Client: The target is serine hydroxymethyltransferase from Bacillales: MSSPLRYQFIHDERLGIRLPVLHLEWEDYSTVERADMLLEWEEIRASIPDQIHRVEKVIVEKTNQMSEEENFVRSCELNSEIHELASVINDLNIWFRVQQDHDTKIHQ

The starting antibody Fv, numbered sequentially along each chain, is: VH: QVQLVQSGAEVKKPGSSVKVSCKASGYTFTLSVISWVRQAPGQGLEWIGGIIPILDTTNYNAKFQGRVTITVDKSTTTAYMELSSLRSEDTAVYFCARGSLFGLISGMSVWGQGTTVTVSS VL: DIQMTQSPSSLSASVGDRVTITCKASQSVSPFLAWYQQKPGKAPKFLIYANVPWDSGVPDRFSGSGSGTDFTLTISSLQPEDFATYFCQQNYGSPPTFGQGTKLEIK

Structure prediction before any mutation:
């Protein structure tokens, strides 16, 4: 590659946010590059609480639909959809809790 | 540079447990995602589970749920995978692998040398 | 689980040949797809992610392409050291899943 990408942020349709895609080991980025990546990530991370709220609203809607559903097959489908959305919230929470260490020092 | 060094080969009887260690060298252990992947003889690769050390958060392949435990010791930068109720089909080479936490989508960039686990009577 | 199917399962080729290996996912994983090379008795070696070669250790002859469900690994001019099994892996859904592998034999 004569002009390789060093990193990018790519939209994840399942989570509804952009996520970093690194093409080098973290240790192989310059201090400036790490700072730029962390800054862009902080902007994205700040949107995660709103994204979780949006997913929670969909879960509530499907839960209400399931409580009124008379068809067993459809009720099972709603339950599966709710479990998938719960996994989305779990993953969003993991990403929200990710903390950057700009200087790559070990923290507790 | 990050290196992953695994514990030695194990021979186990059916019904027992095995615990494999994976020692990371480098100052970025907490910025890692450590995954465990196995390969049965002549077979492909199968993801077992992983751990994010800074969050102490584990995720397991449903196939292994209830039989596998992945832990870390941050003070020694060592990850562990314990697989219980061993069967003959668990005979495989077990690898640990690292991806960067902030590049979680980047795949498994550093691999341990592998640990052969043989389950036989 | 997202199923990953590689084609072909094995192939033989001569030094200097252009080789392509395909990987098909049961749903879109674009662009979160990795390629690995594995030689007998060794751990996999990370080659390509999101169609971009990993670090400077991957020879220029290796390239990745594709999107959606269909991805291709290309070796533009096969070398003797390229004898190995190649795996694709999606990193979009949980669990991460691998293709069954493509064994490349050098004539």
């Amino acid at each position: 590659m004569s002009s390789p990408l060093r990193y990018q942020f790519i939209h994840d349709e399942r989570l509804g946010i952009r996520l970093p895609v690194l093409h080098l080991e973290w240790e192989d980025y310059s201090t400036v590059e790490r700072a730029d990546m962390l800054l862009e990530w902080e902007e994205i991370r700040a949107s995660i609480p709103d994204q979780i709220h949006r997913v929670e609203k969909v879960i509530v809607e499907k839960t209400n639909q399931m409580s009124e559903e008379e068809n067993f097959v459809r009720s099972c489908e709603l339950n599966s959809e709710i479990h998938e959305l719960a996994s989305v919230i779990n993953d969003l929470n993991i990403w929200f809790r990710v903390q950057q260490d700009h200087d790559t020092k070990i923290h507790q | 540079q990050v290196q992953l060094v695994q514990s030695g080969a194990e021979v186990k009887k059916p019904g027992s447990s095995v615990k494999v260690s994976c020692k990371a060298s480098g100052y970025t252990f907490t910025l890692s995602v450590i995954s465990w992947v196995r390969q049965a003889p002549g077979q492909g690769l199968e993801w077992i589970g992983g751990i994010i050390p800074i969050l102490d958060t584990t995720n397991y392949n449903a196939k292994f749920q209830g039989r596998v435990t992945i832990t870390v010791d941050k003070s020694t930068t060592t990850a562990y995978m314990e697989l219980s109720s061993l069967r003959s089909e668990d005979t495989a080479v077990y690898f640990c692998a690292r991806g960067s936490l902030f590049g979680l989508i980047s795949g498994m960039s550093v691999w341990g040398q592998g640990t052969t686990v043989t389950v036989s009577s | 689980d997202i199923q990953m199917t590689q084609s072909p399962s094995s192939l033989s080729a001569s030094v200097g040949d252009r080789v392509t290996i395909t990987c098909k996912a049961s749903q879109s994983v674009s662009p979160f797809l990795a390629w690995y090379q594995q030689k007998p008795g060794k751990a996999p070696k990370f080659l390509i992610y999101a169609n971009v070669p990993w670090d400077s250790g991957v020879p220029d002859r290796f390239s990745g392409s594709g999107s959606g469900t269909d991805f291709t690994l290309t070796i533009s001019s096969l070398q003797p050291e390229d004898f190995a099994t190649y795996f694709c892996q999606q990193n979009y859904g949980s669990p991460p899943t691998f293709g069954q592998g493509t064994k490349l034999e050098i004539k």

Consultant: All structures and outcomes here come from computed predictions, with no binding measurements behind them.

Client: What does VH L104I/S109A do?

Consultant: The variant ranks lower than the start. Originally, VH Leu104 rests against target Trp95, and VH Ser109 hydrogen-bonds to target Glu25. With both replaced, the antibody cannot be placed reliably, and neither replacement can be singled out. The start remains the working design.

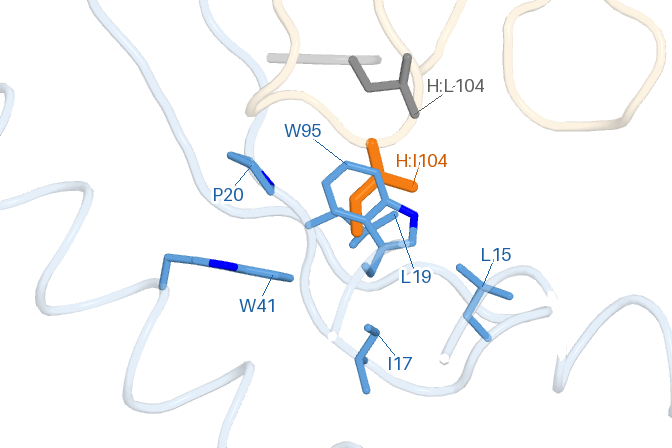
VH L104I overlaid on the earlier pose near target Leu19, Trp41 and Trp95, with the old side chain gray, the new one orange and target residues blue. The close-ups each come from a single predicted structure, whose polar contacts are dashed; the text counts only contacts that most of the models share.

Client: And VH L101S with VL F32M?

Consultant: Predicted binding is reduced. VH Leu101 has no stable contact beforehand, while VL Phe32 lies against target Val21. The variant's pose is too uncertain to explain the loss, and the pair is dropped.

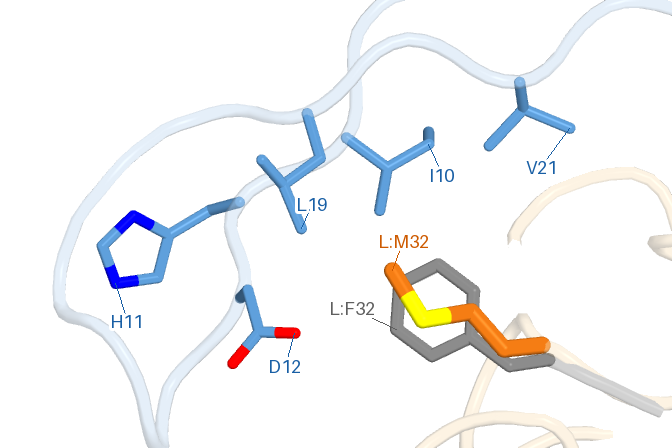
VL F32M with target Ile10, Asp12, Leu19 and Val21.

Client: How does VL S30N/D55N fare?

Consultant: It ranks higher and becomes the working design. VL position 30 has no consistent partner either way. VL Asn55 keeps the aspartate's contact with target Leu24 and adds a backbone-to-backbone hydrogen bond with target His23. Elsewhere, VH Thr57 and the VH Leu55 backbone gain hydrogen bonds to target Arg97, and VL Phe32 trades target Val21 for Asp12. Removing a negative charge near an acidic stretch of the target may help, but the replacements share the credit.

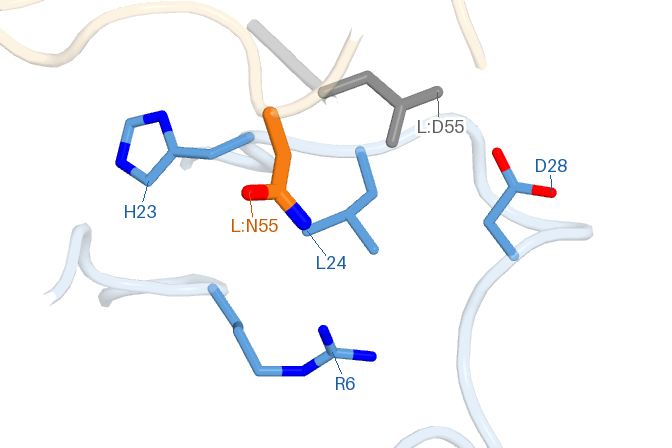
VL D55N with target Arg6, His23, Leu24 and Asp28.

Client: What about VH T57L?

Consultant: Predicted binding is essentially unchanged, so threonine stays. Leucine still touches target Ile94, but its side chain cannot hydrogen-bond to target Arg97, and the VH Leu55 backbone bond to that arginine also goes. VH Val2 gains contact with target Glu25. The lost bonds may be worth little, or be offset by packing.

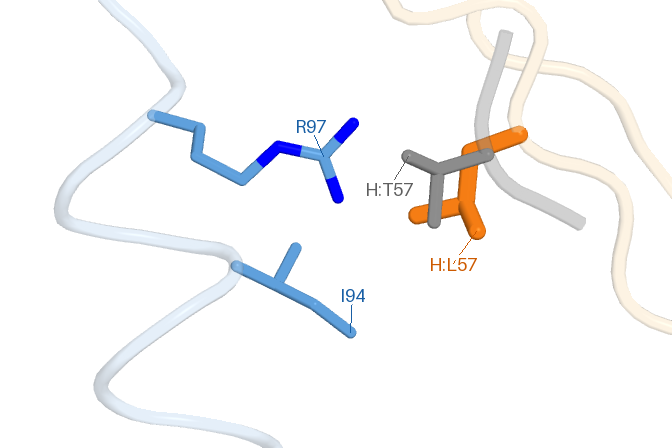
VH T57L beside target Ile94 and Arg97.

Client: What happens with VH I105L?

Consultant: The predicted effect is negative, and isoleucine is retained. VH Ile105 sits against target Leu19, whereas leucine finds no lasting contact. The pose shifts: VH Leu55 and Thr57 lose their hold on target Arg97, although VH Leu101 gains target Trp26 and VL Phe32 gains target Leu19 and Val21. The two side chains are the same size, so shape probably matters here.

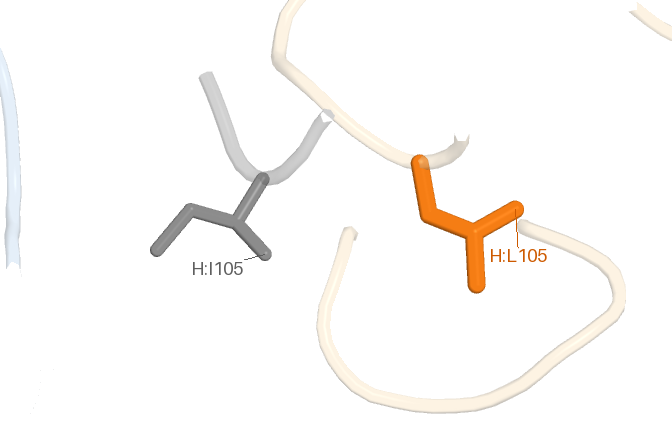
VH I105L, with the old binder overlaid on the new pose and no target residue near enough to draw.

Client: And VL A50F?

Consultant: This variant ranks lower and is set aside. VL Ala50 only grazes target Ile10 and Val21. Phenylalanine packs against target Gln8 and Ile10, and VL Phe32 picks up target Leu19. These added contacts don't explain the decline, but they show that touching more of the target need not improve a design.

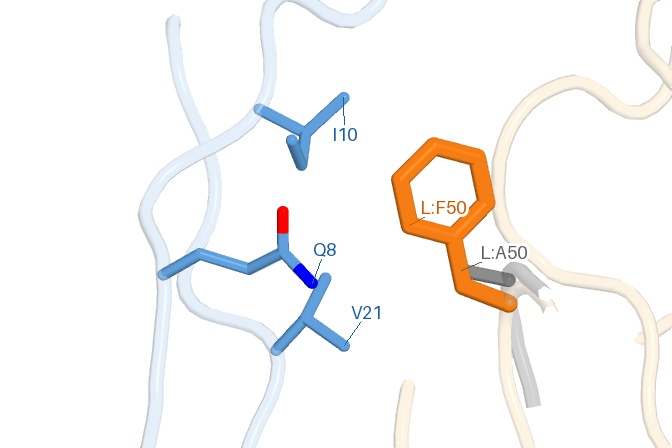
VL A50F with target Gln8, Ile10 and Val21.

Client: What comes of VL S94R?

Consultant: Predicted binding is greatly improved, and the replacement joins the working design. Serine has no regular partner, while the long, positively charged arginine forms a salt bridge with target Asp91. It also comes near the positive target Arg14, but the bridge apparently outweighs any repulsion.

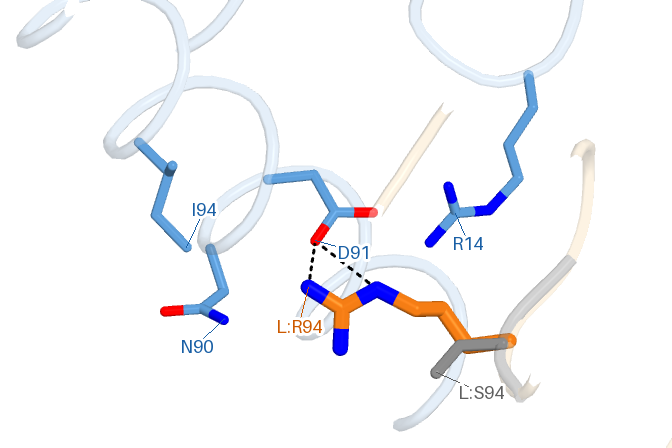
VL S94R with target Arg14, Asn90, Asp91 and Ile94.

Client: How about VH L55S/S109K?

Consultant: It ranks far lower and is discarded. The pair removes the VH leucine that leans on target Arg97 and the VH serine that bonds to target Glu25. Lysine might seem a natural partner for glutamate, but no dependable pose emerges to show what either new residue does.

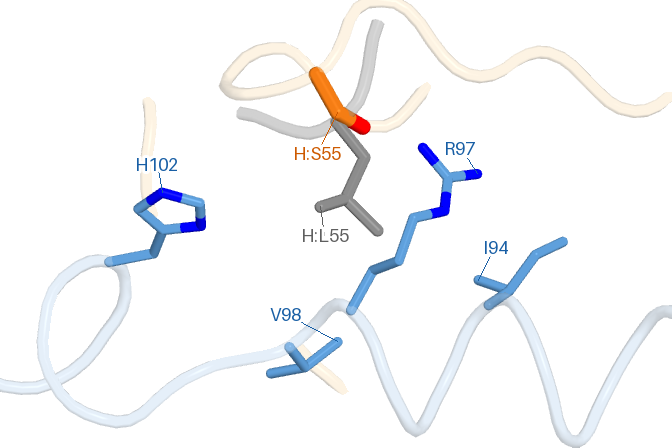
VH L55S overlaid on the earlier pose, with target Ile94, Arg97, Val98 and His102.

Client: What does VL V52E do?

Consultant: Predicted binding is sharply reduced, so valine stays. Glutamate keeps valine's contact with target His23 and adds target Leu5, but the loop's bonding changes. VL Pro53 and Trp54 gain backbone hydrogen bonds to target His23, while VL Asn55 loses its own, along with its contact with target Leu24. A charge may be poorly tolerated where a small hydrophobic side chain fits.

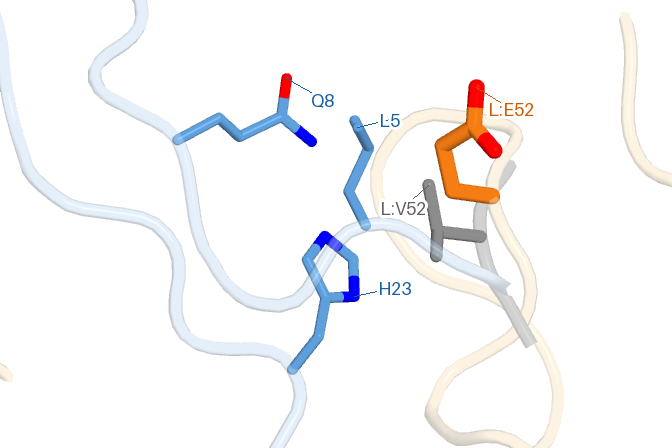
VL V52E with target Leu5, Gln8 and His23.

Client: And VL A50M/W54R?

Consultant: The predicted effect is strongly negative, and neither is kept. VL Met50 touches target Ile10 and Val21 more fully than alanine does. However, VL Trp54 spreads across target His23, Leu24 and Glu25, and arginine holds none of them. VH Arg98 also loses its salt bridge to target Glu27, VH Ser109 loses its bond to target Glu25, and VL Tyr49 moves from target Val21 to His23. Losing the broad aromatic ring is a plausible cause, though no variant isolates it.

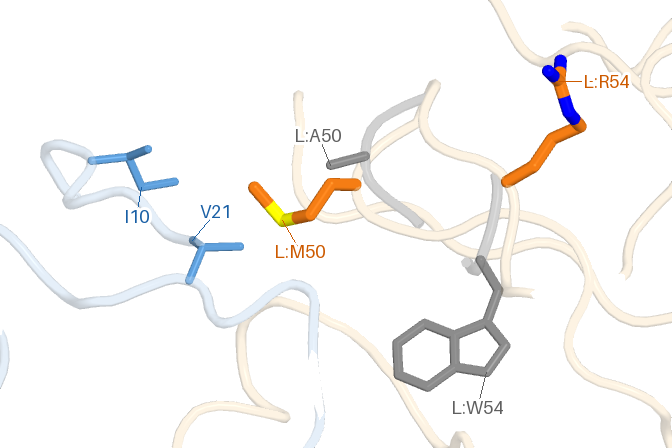
VL A50M/W54R with target Ile10 and Val21, the old binder overlaid on the new pose.

Client: Where does VL R94E land?

Consultant: It ranks far lower than the working design, which keeps arginine. The salt bridge to target Asp91 disappears, and glutamate settles on no partner. VH Ile54, VH Thr57 and VL Phe32 lose target His102, Ile94 and Ile10, respectively, while VH Leu55 gains target Val98. This supports the idea that the position benefits from a positive charge facing the target's aspartate.

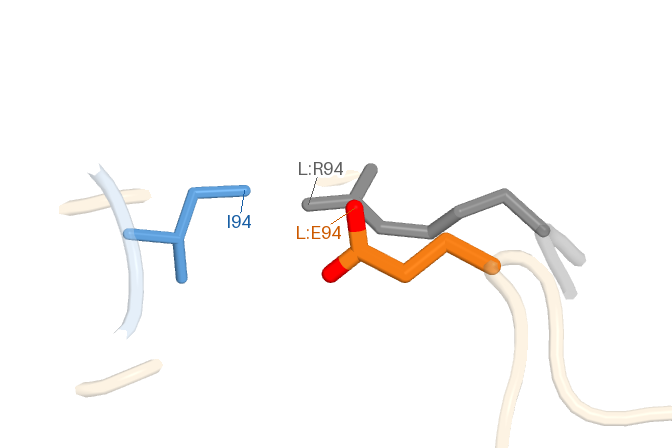
VL R94E with target Ile94, the old binder overlaid on the new pose.

Client: What about VL P31L?

Consultant: The predicted effect is about neutral, and proline remains. Both residues lie against target Ile10. VL Phe32 gains target Val21, VH Thr57 loses target Ile94, and VL Tyr92 switches its hydrogen bond from the target's Arg14 backbone to Asp12. Either nonpolar side chain seems adequate.

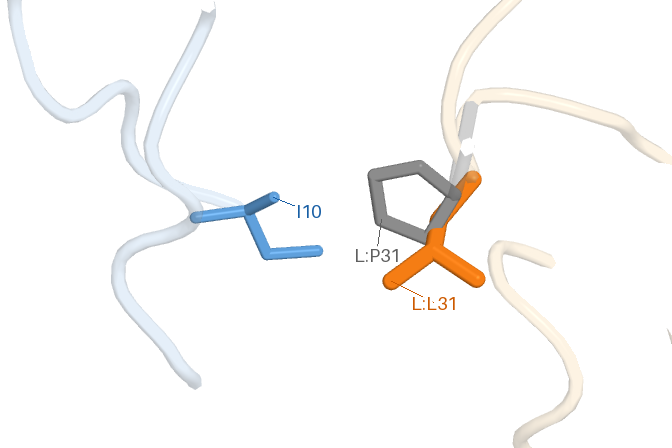
VL P31L beside target Ile10.

Client: How does VH I105R fare?

Consultant: Predicted binding is improved, and the variant becomes the working design. By this stage VH Ile105 only brushes target Pro20, Val21 and Trp95. Arginine packs against target Leu19 and Trp95 and forms a salt bridge with target Asp12, despite the nearby positive charge of target Arg14. Its long stem probably supplies nonpolar contact while its tip pairs with the acid, a combination neither isoleucine nor leucine offers.

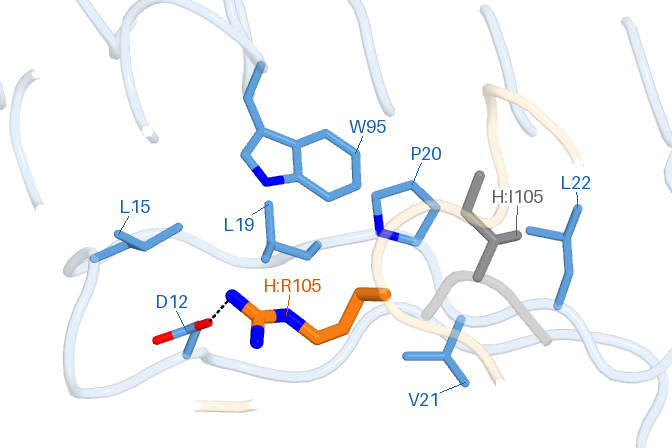
VH I105R with target Asp12, Leu19, Pro20, Val21 and Trp95.

Client: And VH T57E/S109A?

Consultant: The pair ranks lower and is not carried forward. VH Glu57 still touches target Ile94 and turns threonine's hydrogen bond with target Arg97 into a salt bridge. VH Ala109 loses serine's hydrogen bond to target Glu25 and hardly reaches it. That loss may outweigh the bridge, but the glutamate could carry its own cost.

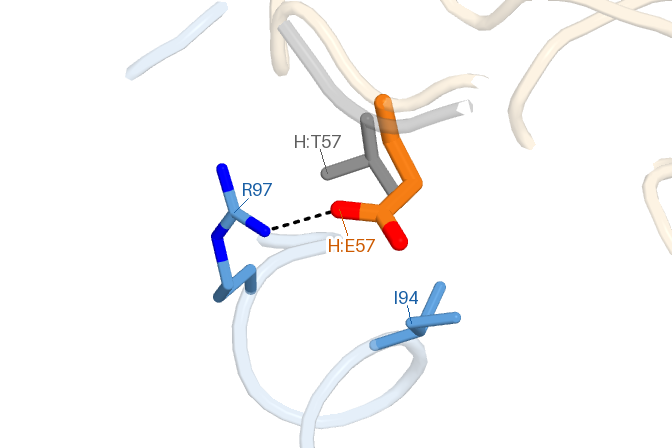
VH T57E beside target Ile94 and Arg97.

Client: What happens with VH T28I?

Consultant: Predicted binding is about unchanged, so threonine stays. VH Thr28 rests on target Ile106, whereas isoleucine merely skims target Glu27. That suggests the original contact contributes little.

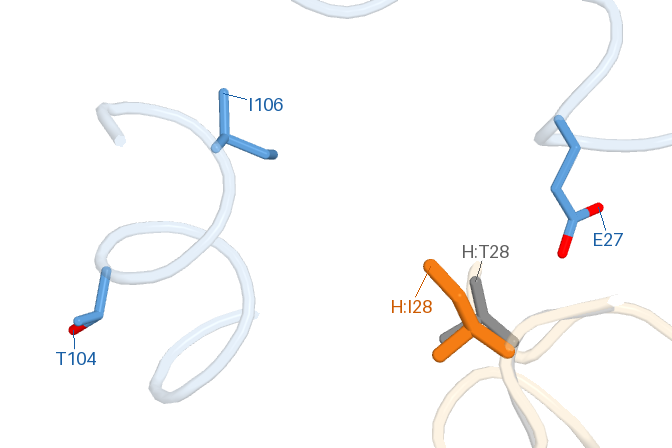
VH T28I with target Glu27, Thr104 and Ile106.

Client: Which design is best overall?

Consultant: The one carrying VH I105R and VL S30N/D55N/S94R. It ranks far higher than the start, and its interface is predicted with confidence.

Its sequence is: VH: QVQLVQSGAEVKKPGSSVKVSCKASGYTFTLSVISWVRQAPGQGLEWIGGIIPILDTTNYNAKFQGRVTITVDKSTTTAYMELSSLRSEDTAVYFCARGSLFGLRSGMSVWGQGTTVTVSS VL: DIQMTQSPSSLSASVGDRVTITCKASQSVNPFLAWYQQKPGKAPKFLIYANVPWNSGVPDRFSGSGSGTDFTLTISSLQPEDFATYFCQQNYGRPPTFGQGTKLEIK

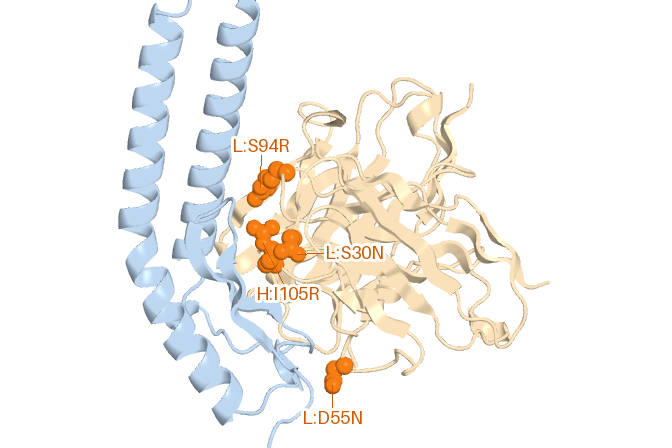
The final complex, with the target pale blue, the binder pale orange and side chains that differ from the start as orange spheres.

Client: So what does this target want from a binder?

Consultant: The predictions favor long, positive side chains that reach its acidic residues. The clearest evidence is for VL Arg94 with target Asp91 and VH Arg105 with target Asp12. VH Arg98 similarly pairs with target Glu25 and Glu27, though it is never varied.

The modelled interface also has broad nonpolar contact: VH Phe102, also unvaried, against target Leu22, Trp26, Leu38 and Trp41, and VH Leu104 against target Trp95. Along target His23 to Glu25, the favored arrangement is small, hydrophobic VL Val52, aromatic VL Trp54, neutral VL Asn55 and the hydroxyl of VH Ser109, while VH Leu55 holds target Arg97. Most of those preferences rest on paired replacements, so they are less certain. VH positions 28 and 57 and VL position 31 each tolerate the nonpolar alternative tried.

The predictions argue against glutamate at VL 52 or 94, phenylalanine at VL 50 and leucine at VH 105, and against giving up existing packing and hydrogen bonds together.